# Antibody changes against an actinomycete acyl-CoA hydrolase

Target, acyl-CoA hydrolase from Actinomycetes: MADQSTVRSTPKTPADSQVTLAHIMSEHDTNLYGTIHGGVVMKLIDDAAAAAAARHADGPAVTVSVDRMTFLAPVRAGDLLSVHAELERAGRTSMTTVVRVTSERWNTSGPVTEVATARLTFVAIDADGRPRPVPALVSQARQN

Starting antibody Fv, numbered sequentially along each chain: VH: QVQLQQSGAELVKPGASVKLSCKASGYTFTDDDINWVRQRPEQGLEWIGWIDPDDGITQYNEKFKGKATLTTDTSSSTAYMQLSRLTSEDSAVYFCARQSDTGPADYWGQGTLVTVSA VL: DIVMTQSPATLSVTPGDRVSLSCRASQSVYWSVHWYQQKSHESPRLLIKYADTLESGIPSRFSGSGSGSDFTLSINSVEPEDVGVYYCQNDRYGRVTFGAGTKLELK

The two are predicted to dock like this:
Amino acid sequence: MADQSTVRSTPKTPADSQVTLAHIMSEHDTNLYGTIHGGVVMKLIDDAAAAAAARHADGPAVTVSVDRMTFLAPVRAGDLLSVHAELERAGRTSMTTVVRVTSERWNTSGPVTEVATARLTFVAIDADGRPRPVPALVSQARQN
Amino acid sequence: QVQLQQSGAELVKPGASVKLSCKASGYTFTDDDINWVRQRPEQGLEWIGWIDPDDGITQYNEKFKGKATLTTDTSSSTAYMQLSRLTSEDSAVYFCARQSDTGPADYWGQGTLVTVSA
Amino acid sequence: DIVMTQSPATLSVTPGDRVSLSCRASQSVYWSVHWYQQKSHESPRLLIKYADTLESGIPSRFSGSGSGSDFTLSINSVEPEDVGVYYCQNDRYGRVTFGAGTKLELK
């Protein structure tokens, strides 16, 4: 029944869709005070979260809200950012993602600092731009 | 206006099965998941599982796999939980609760007392 | 599974006290912690969702804070009607886990 009659695909885990982007921040992205514009970091956050959502949905997904976003430390040129996104929840057509951003200097084995966290909500869309069902999200607690 | 009305108390013998019901009203039944939660006497809350009424997909707490079976009847807006092979350890109050797409369980039924006695 | 550890197990208070209840997750859950109140012989009642968002109809003396793995429910002036058990709950990955509860009682 479920494999032929359902519009939803087989359930997925967070590991099936998680995304990590790595990016060295350039001076092109700085403001006059030498720190990276918050908007640049926000775009990387949205890109990682959108990729995770699209992977879960097996297709296009659009950002419908930025639920939470917290900047914990400044970002500077020469920081290597790691932007990790994973799904937290999947509804019928909606997906909630969480993002953790860490930084370290590009050229040393220095400390890794958490610089931002975020929570964003996406909706999967069909070819006509209408909301469509996504797979259920299940935990990694499953045994093989 | 959202309301979850659960079936009445059950007194059953060890080894029997029982099917509890949870009738929903005040919202579109197929929009939201139904969770089931056990509370044994003077103890905390234990999650049993949830069911999506739209497609019947379930997720269970491993502790309750083989013990609990969740189903729905969308024509009557009713969720069901069957508990099988009952023992005295299953004596408890059982709650159903609605969980919206974007939030935690926000509306709870009144609970059904199940007493398993020889 | 994610383990939610609540402390203290029991908190005895006098009306008017400012109290804080702790909930610790075994791994980061970002903001996915919700708080419920259960009074004697009643169903649980949602108080706080997503760590800090007060549910509609809940008195403003209740507040929540935290993110990641450490969370706090605060009552800035306890009233006699606040007696009951308070549960934190995580639901990341579609799996629901409750803490063991903190019993709030009057001295």

All structures and binding outcomes here are computed, and none has been measured experimentally.

## Light-chain Y30E

The Y30E mutant is a poorer predicted binder than the starting design, which remains the template. Light-chain Tyr30, in CDR-L1, rests against target Val98 and Arg100, and with glutamate the complex cannot be modelled reliably. A possible charge pairing with Arg100 seems a poor exchange for a ring covering the valine.

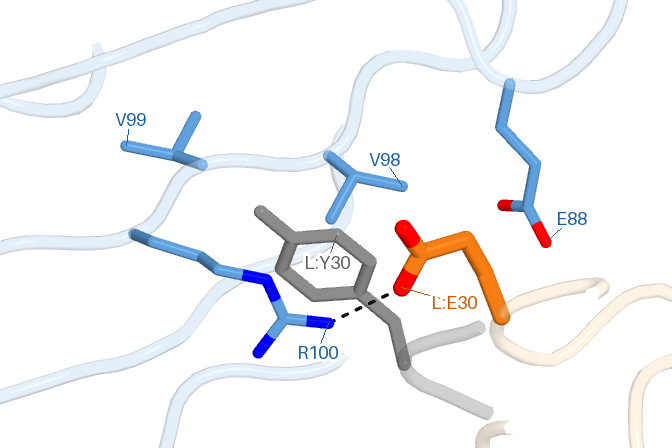
Light-chain Y30E beside target Val98 and Arg100, with the old side chain gray, the new one orange and target residues blue. In every panel, a dashed line is a polar contact in that particular model; the text goes by what most predictions agree on, which may be fewer bonds.

## Heavy-chain Q99D

With Q99D, the modelled interface deteriorates sharply, and the change is dropped. Heavy-chain Gln99, in CDR-H3, only grazes target Arg89, and the mutant has no dependable binding mode. So faint a contact does not explain the loss, though a short, charged side chain may disturb the base of the loop.

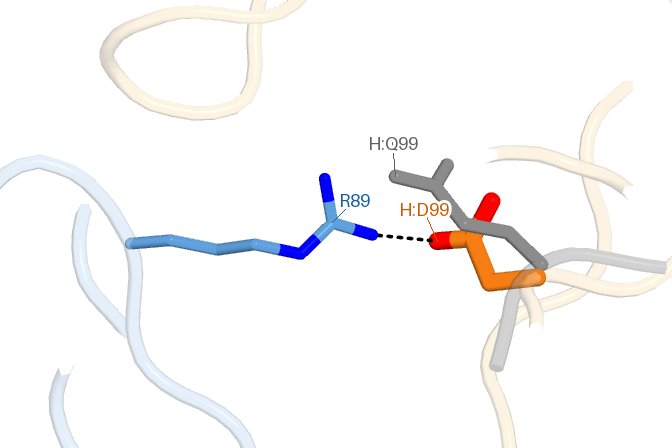
Heavy-chain Q99D near target Arg89.

## Light-chain G94N

G94N is favored by the calculation and enters the template. Light-chain Gly94, in CDR-L3, hardly reaches target Glu88. Asparagine lies against target Arg89 and hydrogen-bonds to the Ala90 backbone, suggesting that its amide satisfies a polar group that glycine leaves free. Salt bridges also appear from heavy-chain Asp31 to target Arg92 and from light-chain Arg92 to target Glu88, while light-chain Tyr30 loses target Arg100.

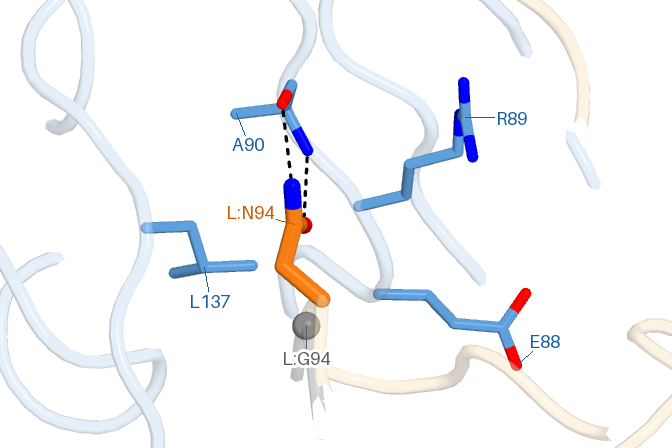
Light-chain G94N with target Glu88, Arg89 and Ala90.

## Heavy-chain G56E

G56E leaves predicted binding about the same and is not kept. Neither glycine nor glutamate at this CDR-H2 position holds a contact with the target, so the new charge has no steady partner. The bridge from heavy-chain Asp31 to target Arg92 disappears at no evident cost.

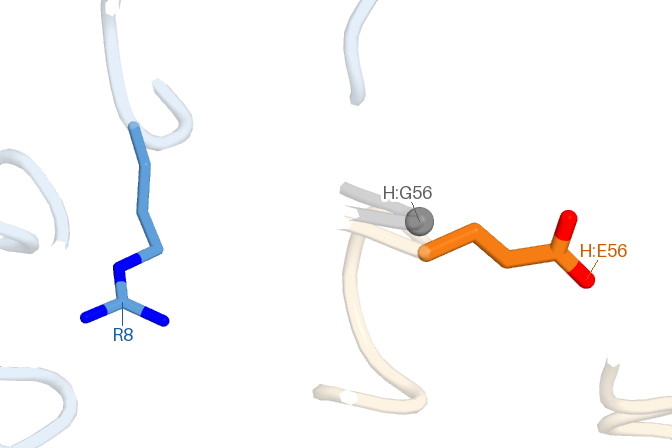
Heavy-chain G56E and target Arg8.

## Heavy-chain T102I

The modelled interface improves with T102I, which joins the template. Heavy-chain Thr102, in CDR-H3, only brushes target Arg89 and Ser94. Isoleucine settles against target Ala90 and Ser94, and its backbone hydrogen-bonds to Arg89, so the larger nonpolar side chain probably fills the space better. Target Arg89 also trades contacts with heavy-chain Gln99 and Ser100 for new ones with light-chain Asp91 and Asn94.

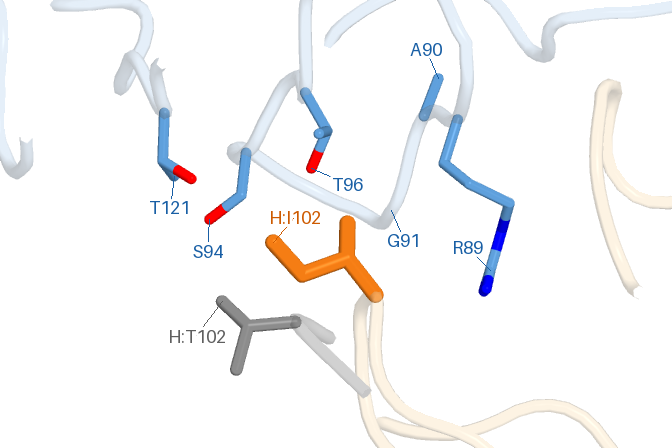
Heavy-chain T102I among target Arg89, Ala90 and Ser94.

## Light-chain Y30R + D52Y

This mutant is expected to be a much weaker binder, and the template stands. It gives up the light-chain Tyr30 ring on target Val98 and the salt bridge from light-chain Asp52, in CDR-L2, to target Arg68. No reliable complex emerges. Either loss could be responsible, as could repulsion between the new arginine and target Arg100.

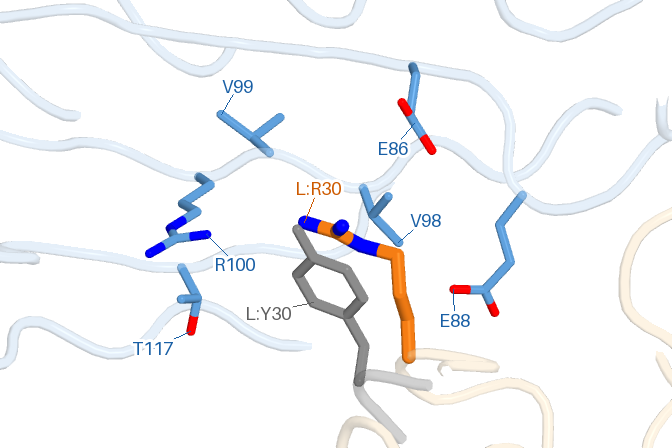
Light-chain Y30R near target Val98 and Arg100.

## Light-chain Y30F

The calculation is essentially indifferent to Y30F, so tyrosine stays. Phenylalanine keeps the contact with target Val98 and adds Thr117, while light-chain Arg92 loses its bridge to target Glu88. The tyrosine hydroxyl appears dispensable.

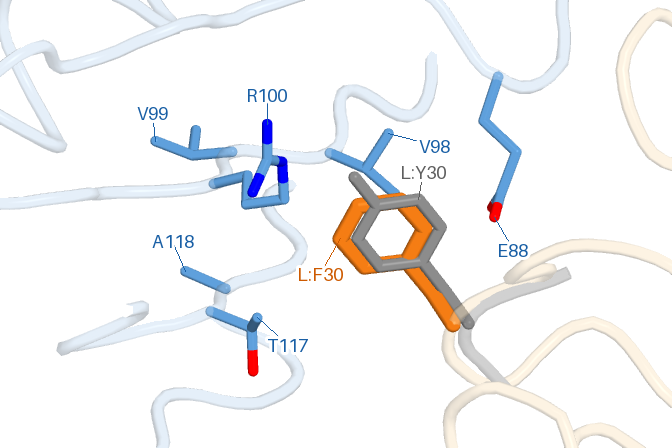
Light-chain Y30F with target Val98 and Thr117.

## Heavy-chain G103L + light-chain R92Y

The pair gives a better predicted binder and becomes the template. Light-chain Arg92, in CDR-L3, forms salt bridges with target Glu86 and Glu88. Tyrosine instead hydrogen-bonds to Glu86 and lies across Glu88 and Val98, combining a polar tip with nonpolar cover. Heavy-chain Leu103, like the glycine before it, only skims target Arg89.

Elsewhere, heavy-chain Asp101 gains hydrogen bonds to the backbone of target Thr93 and Ser94, and heavy-chain Gln59 to that of Ser139. Tyrosine makes the more visible difference, but leucine may shape CDR-H3, and their contributions cannot be separated.

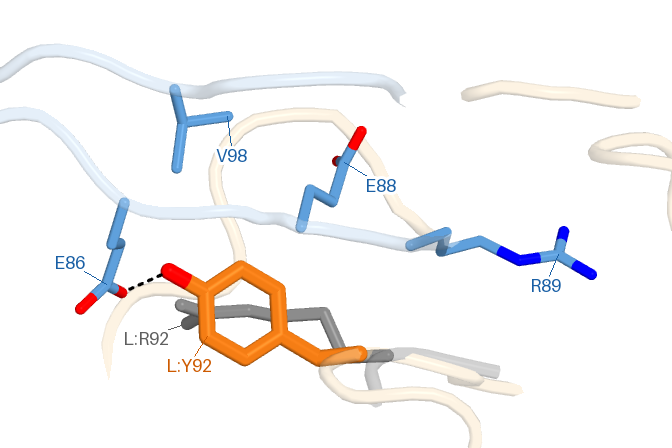
Light-chain R92Y with target Glu86, Glu88 and Val98.

## Light-chain Y30F

On the updated template, Y30F again makes no clear difference to predicted binding and is left out. Light-chain Tyr30 now touches target Val98, Arg100 and Thr117. Phenylalanine keeps these and adds Val99, so the rings look interchangeable.

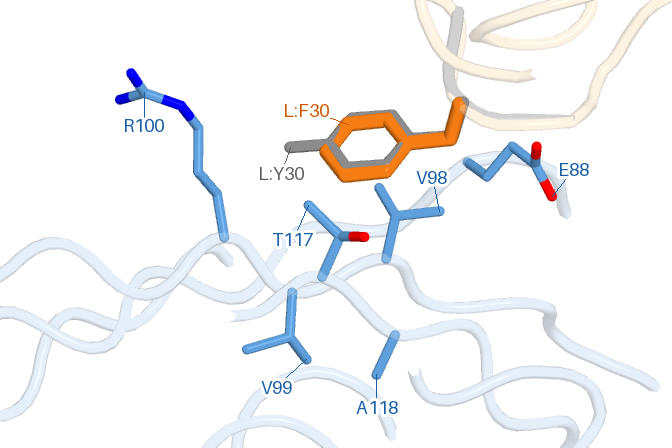
Light-chain Y30F with target Val98, Val99, Arg100 and Thr117.

## Light-chain Y30L

Y30L is disfavored by the calculation and is discarded. Leucine meets the same target residues as tyrosine, Val98, Arg100 and Thr117, so the contacts alone do not explain the decline. Taken with the other substitutions here, it suggests that this strand surface prefers a flat aromatic ring to other nonpolar or charged shapes.

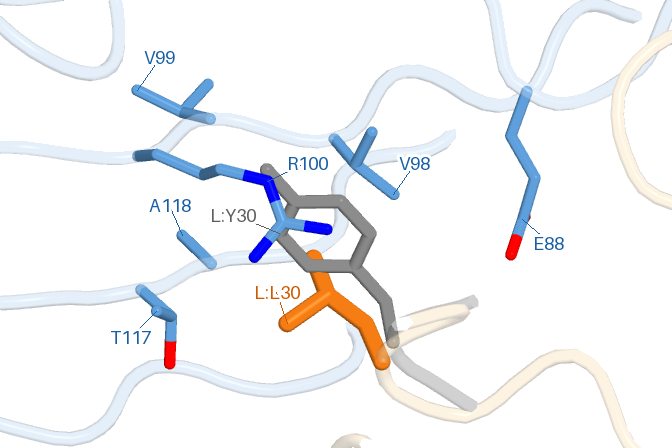
Light-chain Y30L with target Val98, Arg100 and Thr117.

## Heavy-chain G56Q + I57Y + D101S

The modelled interface deteriorates greatly in this mutant, and the template is unchanged. Heavy-chain Asp101 hydrogen-bonds to the backbone of target Arg92, Thr93 and Ser94 and to the Ser94 side chain, whereas serine scarcely reaches Arg89 and Ser94. In CDR-H2, Tyr57 loses the contact of Ile57 with target Pro11, and Gln56 finds no partner.

The antibody shifts, and heavy-chain Gln59 releases target Val138 and Ser139. Losing a carboxylate that anchors the target loop is a plausible cause, although it is not tested alone.

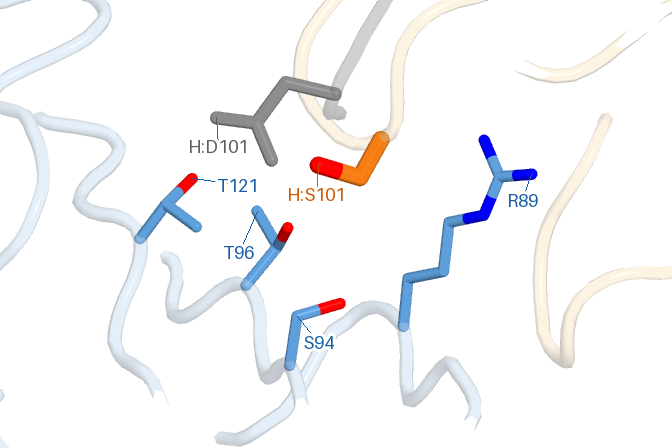
Heavy-chain D101S near target Arg89 and Ser94, with the old binder laid onto the new pose.

## Heavy-chain S100E + light-chain S32N

Together these changes are expected to give a stronger binder, and both are carried forward. Heavy-chain position 100 has no lasting target contact before or after, and light-chain Asn32 lies against target Glu88 as serine does. Target Arg89 gains hydrogen bonds with light-chain Asn94 and the heavy-chain Asp101 backbone, while losing one with heavy-chain Ile102. Direct contacts leave the gain unexplained, but loop adjustment or longer-range attraction to the target's arginines may contribute.

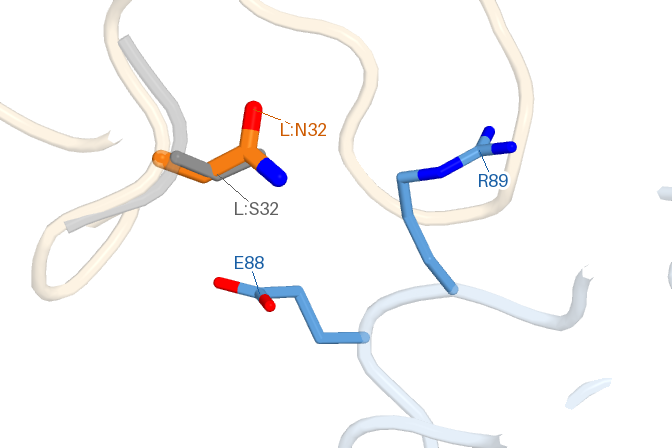
Light-chain S32N with target Glu88 and Arg89.

## Heavy-chain I102T + L103G + light-chain Y92R

Restoring these starting residues yields a poorer predicted binder, so the template holds. Heavy-chain Thr102 keeps the contacts of isoleucine with target Ser94 and Thr96 and adds Arg89 and Ala90, and both its backbone and that of Gly103 bond to target Arg89. Light-chain Arg92 forms a salt bridge with target Glu86 but leaves Val98. Heavy-chain Asp101 also loosens its hold on target Ser94. The new polar contacts apparently fail to make up for these losses.

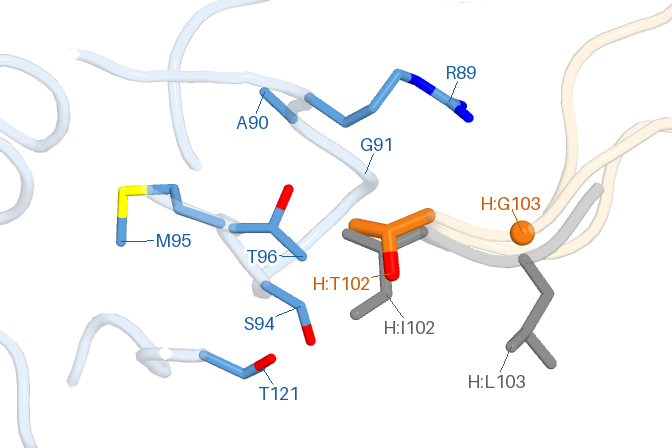
Heavy-chain I102T and L103G with target Arg89, Ala90, Ser94 and Thr96.

## Heavy-chain W50F + Q59F + light-chain Y93R

The calculation strongly disfavors this combination, and it is set aside. Light-chain Tyr93 spans target Pro14, Glu86, Ser139 and Arg142. Arginine keeps Pro14 and the backbone pairing with target Glu88, and forms a salt bridge with Glu86, but loses Ser139 and Arg142. Heavy-chain Phe50 no longer reaches target Val138 as tryptophan does, and Phe59 touches that valine but lacks the glutamine's hydrogen bond to Ser139. Every change loosens the hold on the target's C-terminal segment, so the damage may be shared.

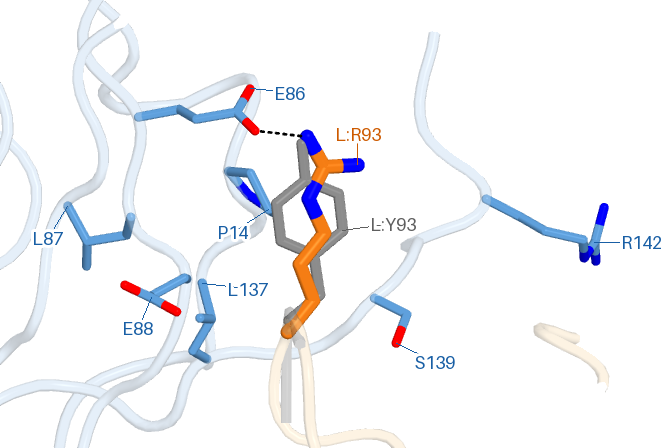
Light-chain Y93R with target Pro14, Glu86, Glu88, Ser139 and Arg142.

## Light-chain D91Y + Y92R

A weaker binder is expected from this pair, and neither change is kept. Light-chain Tyr91 still lies against target Arg89 but cannot form the aspartate's salt bridge. Light-chain Arg92 again pairs with target Glu86 while giving up Val98. Both mutants that restore this arginine fare worse, which points toward tyrosine without isolating its effect.

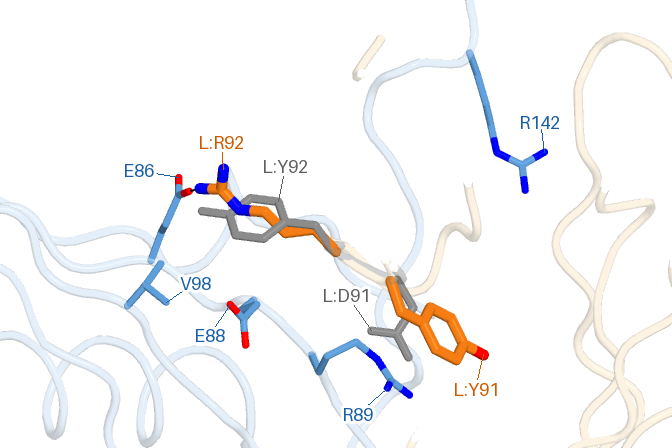
Light-chain D91Y and Y92R with target Glu86, Glu88, Arg89 and Val98.

## Heavy-chain I102T + light-chain Y30F

Predicted binding stays roughly level, and the template is retained. Heavy-chain Thr102 adds target Arg89 and Ala90 to its contacts with Ser94 and Thr96, and light-chain Phe30 adds target Val99, while heavy-chain Asp101 loses its bond to target Thr93. Since Y30F alone is neutral, isoleucine seems to matter less now than when it was introduced. The earlier triple reversion therefore probably owes more to heavy-chain L103G or light-chain Y92R.

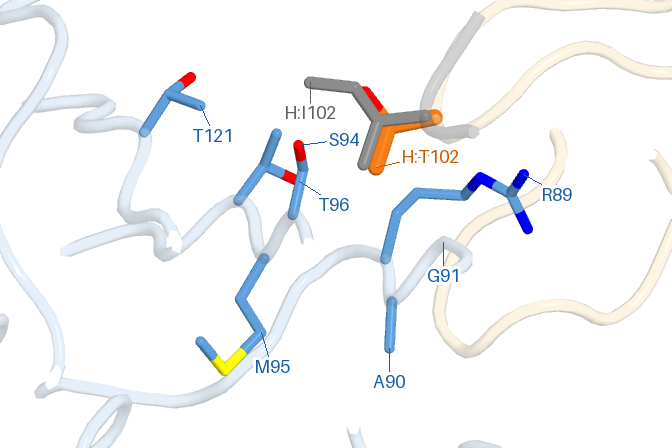
Heavy-chain I102T with target Arg89, Ala90, Ser94 and Thr96.

## Heavy-chain D33Y + Q99W + light-chain Y30F

The modelled interface improves, and this mutant becomes the template. Heavy-chain Trp99 lies against target Arg89, which glutamine only grazes, and an indole ring is well suited to an arginine's flat, charged end. In CDR-H1, Tyr33 replaces an aspartate with no steady contact and lightly touches target Ala90, Gly91, Ala136 and Leu137. Light-chain Phe30 again adds target Val99.

Heavy-chain Ile102 also engages target Arg89, and light-chain Asn32 hydrogen-bonds to target Glu88. Given the neutrality of Y30F, the gain probably comes from one or both heavy-chain changes.

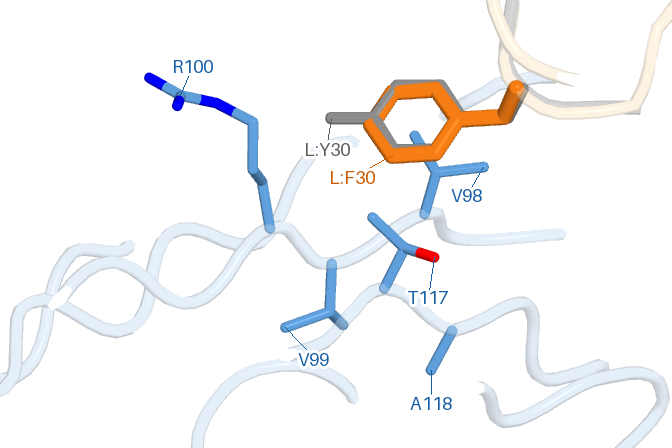
Light-chain Y30F with target Val98, Val99, Arg100 and Thr117.

## The final design and the target's preferences

This last template is the best design overall, a far better predicted binder than the start, with a confidently modelled interface. It carries heavy-chain D33Y + Q99W + S100E + T102I + G103L and light-chain Y30F + S32N + R92Y + G94N.

Final sequence: VH: QVQLQQSGAELVKPGASVKLSCKASGYTFTDDYINWVRQRPEQGLEWIGWIDPDDGITQYNEKFKGKATLTTDTSSSTAYMQLSRLTSEDSAVYFCARWEDILPADYWGQGTLVTVSA VL: DIVMTQSPATLSVTPGDRVSLSCRASQSVFWNVHWYQQKSHESPRLLIKYADTLESGIPSRFSGSGSGSDFTLSINSVEPEDVGVYYCQNDYYNRVTFGAGTKLELK

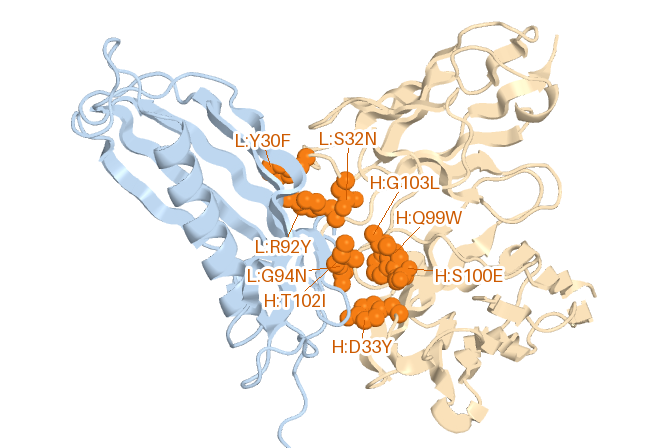
The final complex, with the target pale blue, the binder pale orange and side chains that differ from the start as orange spheres.

The predictions favor surrounding target Arg89 with an acid at light-chain 91, an amide at light-chain 94 and nonpolar bulk at heavy-chain 99 and 102, though threonine is tolerated at 102 in a later template. The neighboring target loop, Arg92 to Ser94, is held by heavy-chain Asp101 through hydrogen bonds and by Asp31 and Asp54 through salt bridges.

On the target's strands, the calculations favor aromatic residues: tyrosine or phenylalanine at light-chain 30 over Val98, and tyrosines at light-chain 92 and 93 along Glu86 and Glu88. Light-chain Trp31, Tyr50 and Asp52 meet target Arg68 and Arg119, and heavy-chain Trp50 and Gln59 hold the segment around target Val138. Several of these assignments rest on combined changes or on contacts alone.

The predictions argue against glutamate or leucine at light-chain 30, aspartate at heavy-chain 99, and combinations that remove the anchoring aspartates or trade the CDR-L3 tyrosines for arginine. On this modelled surface, an opposite charge nearby is not reason enough to replace a well-fitted ring.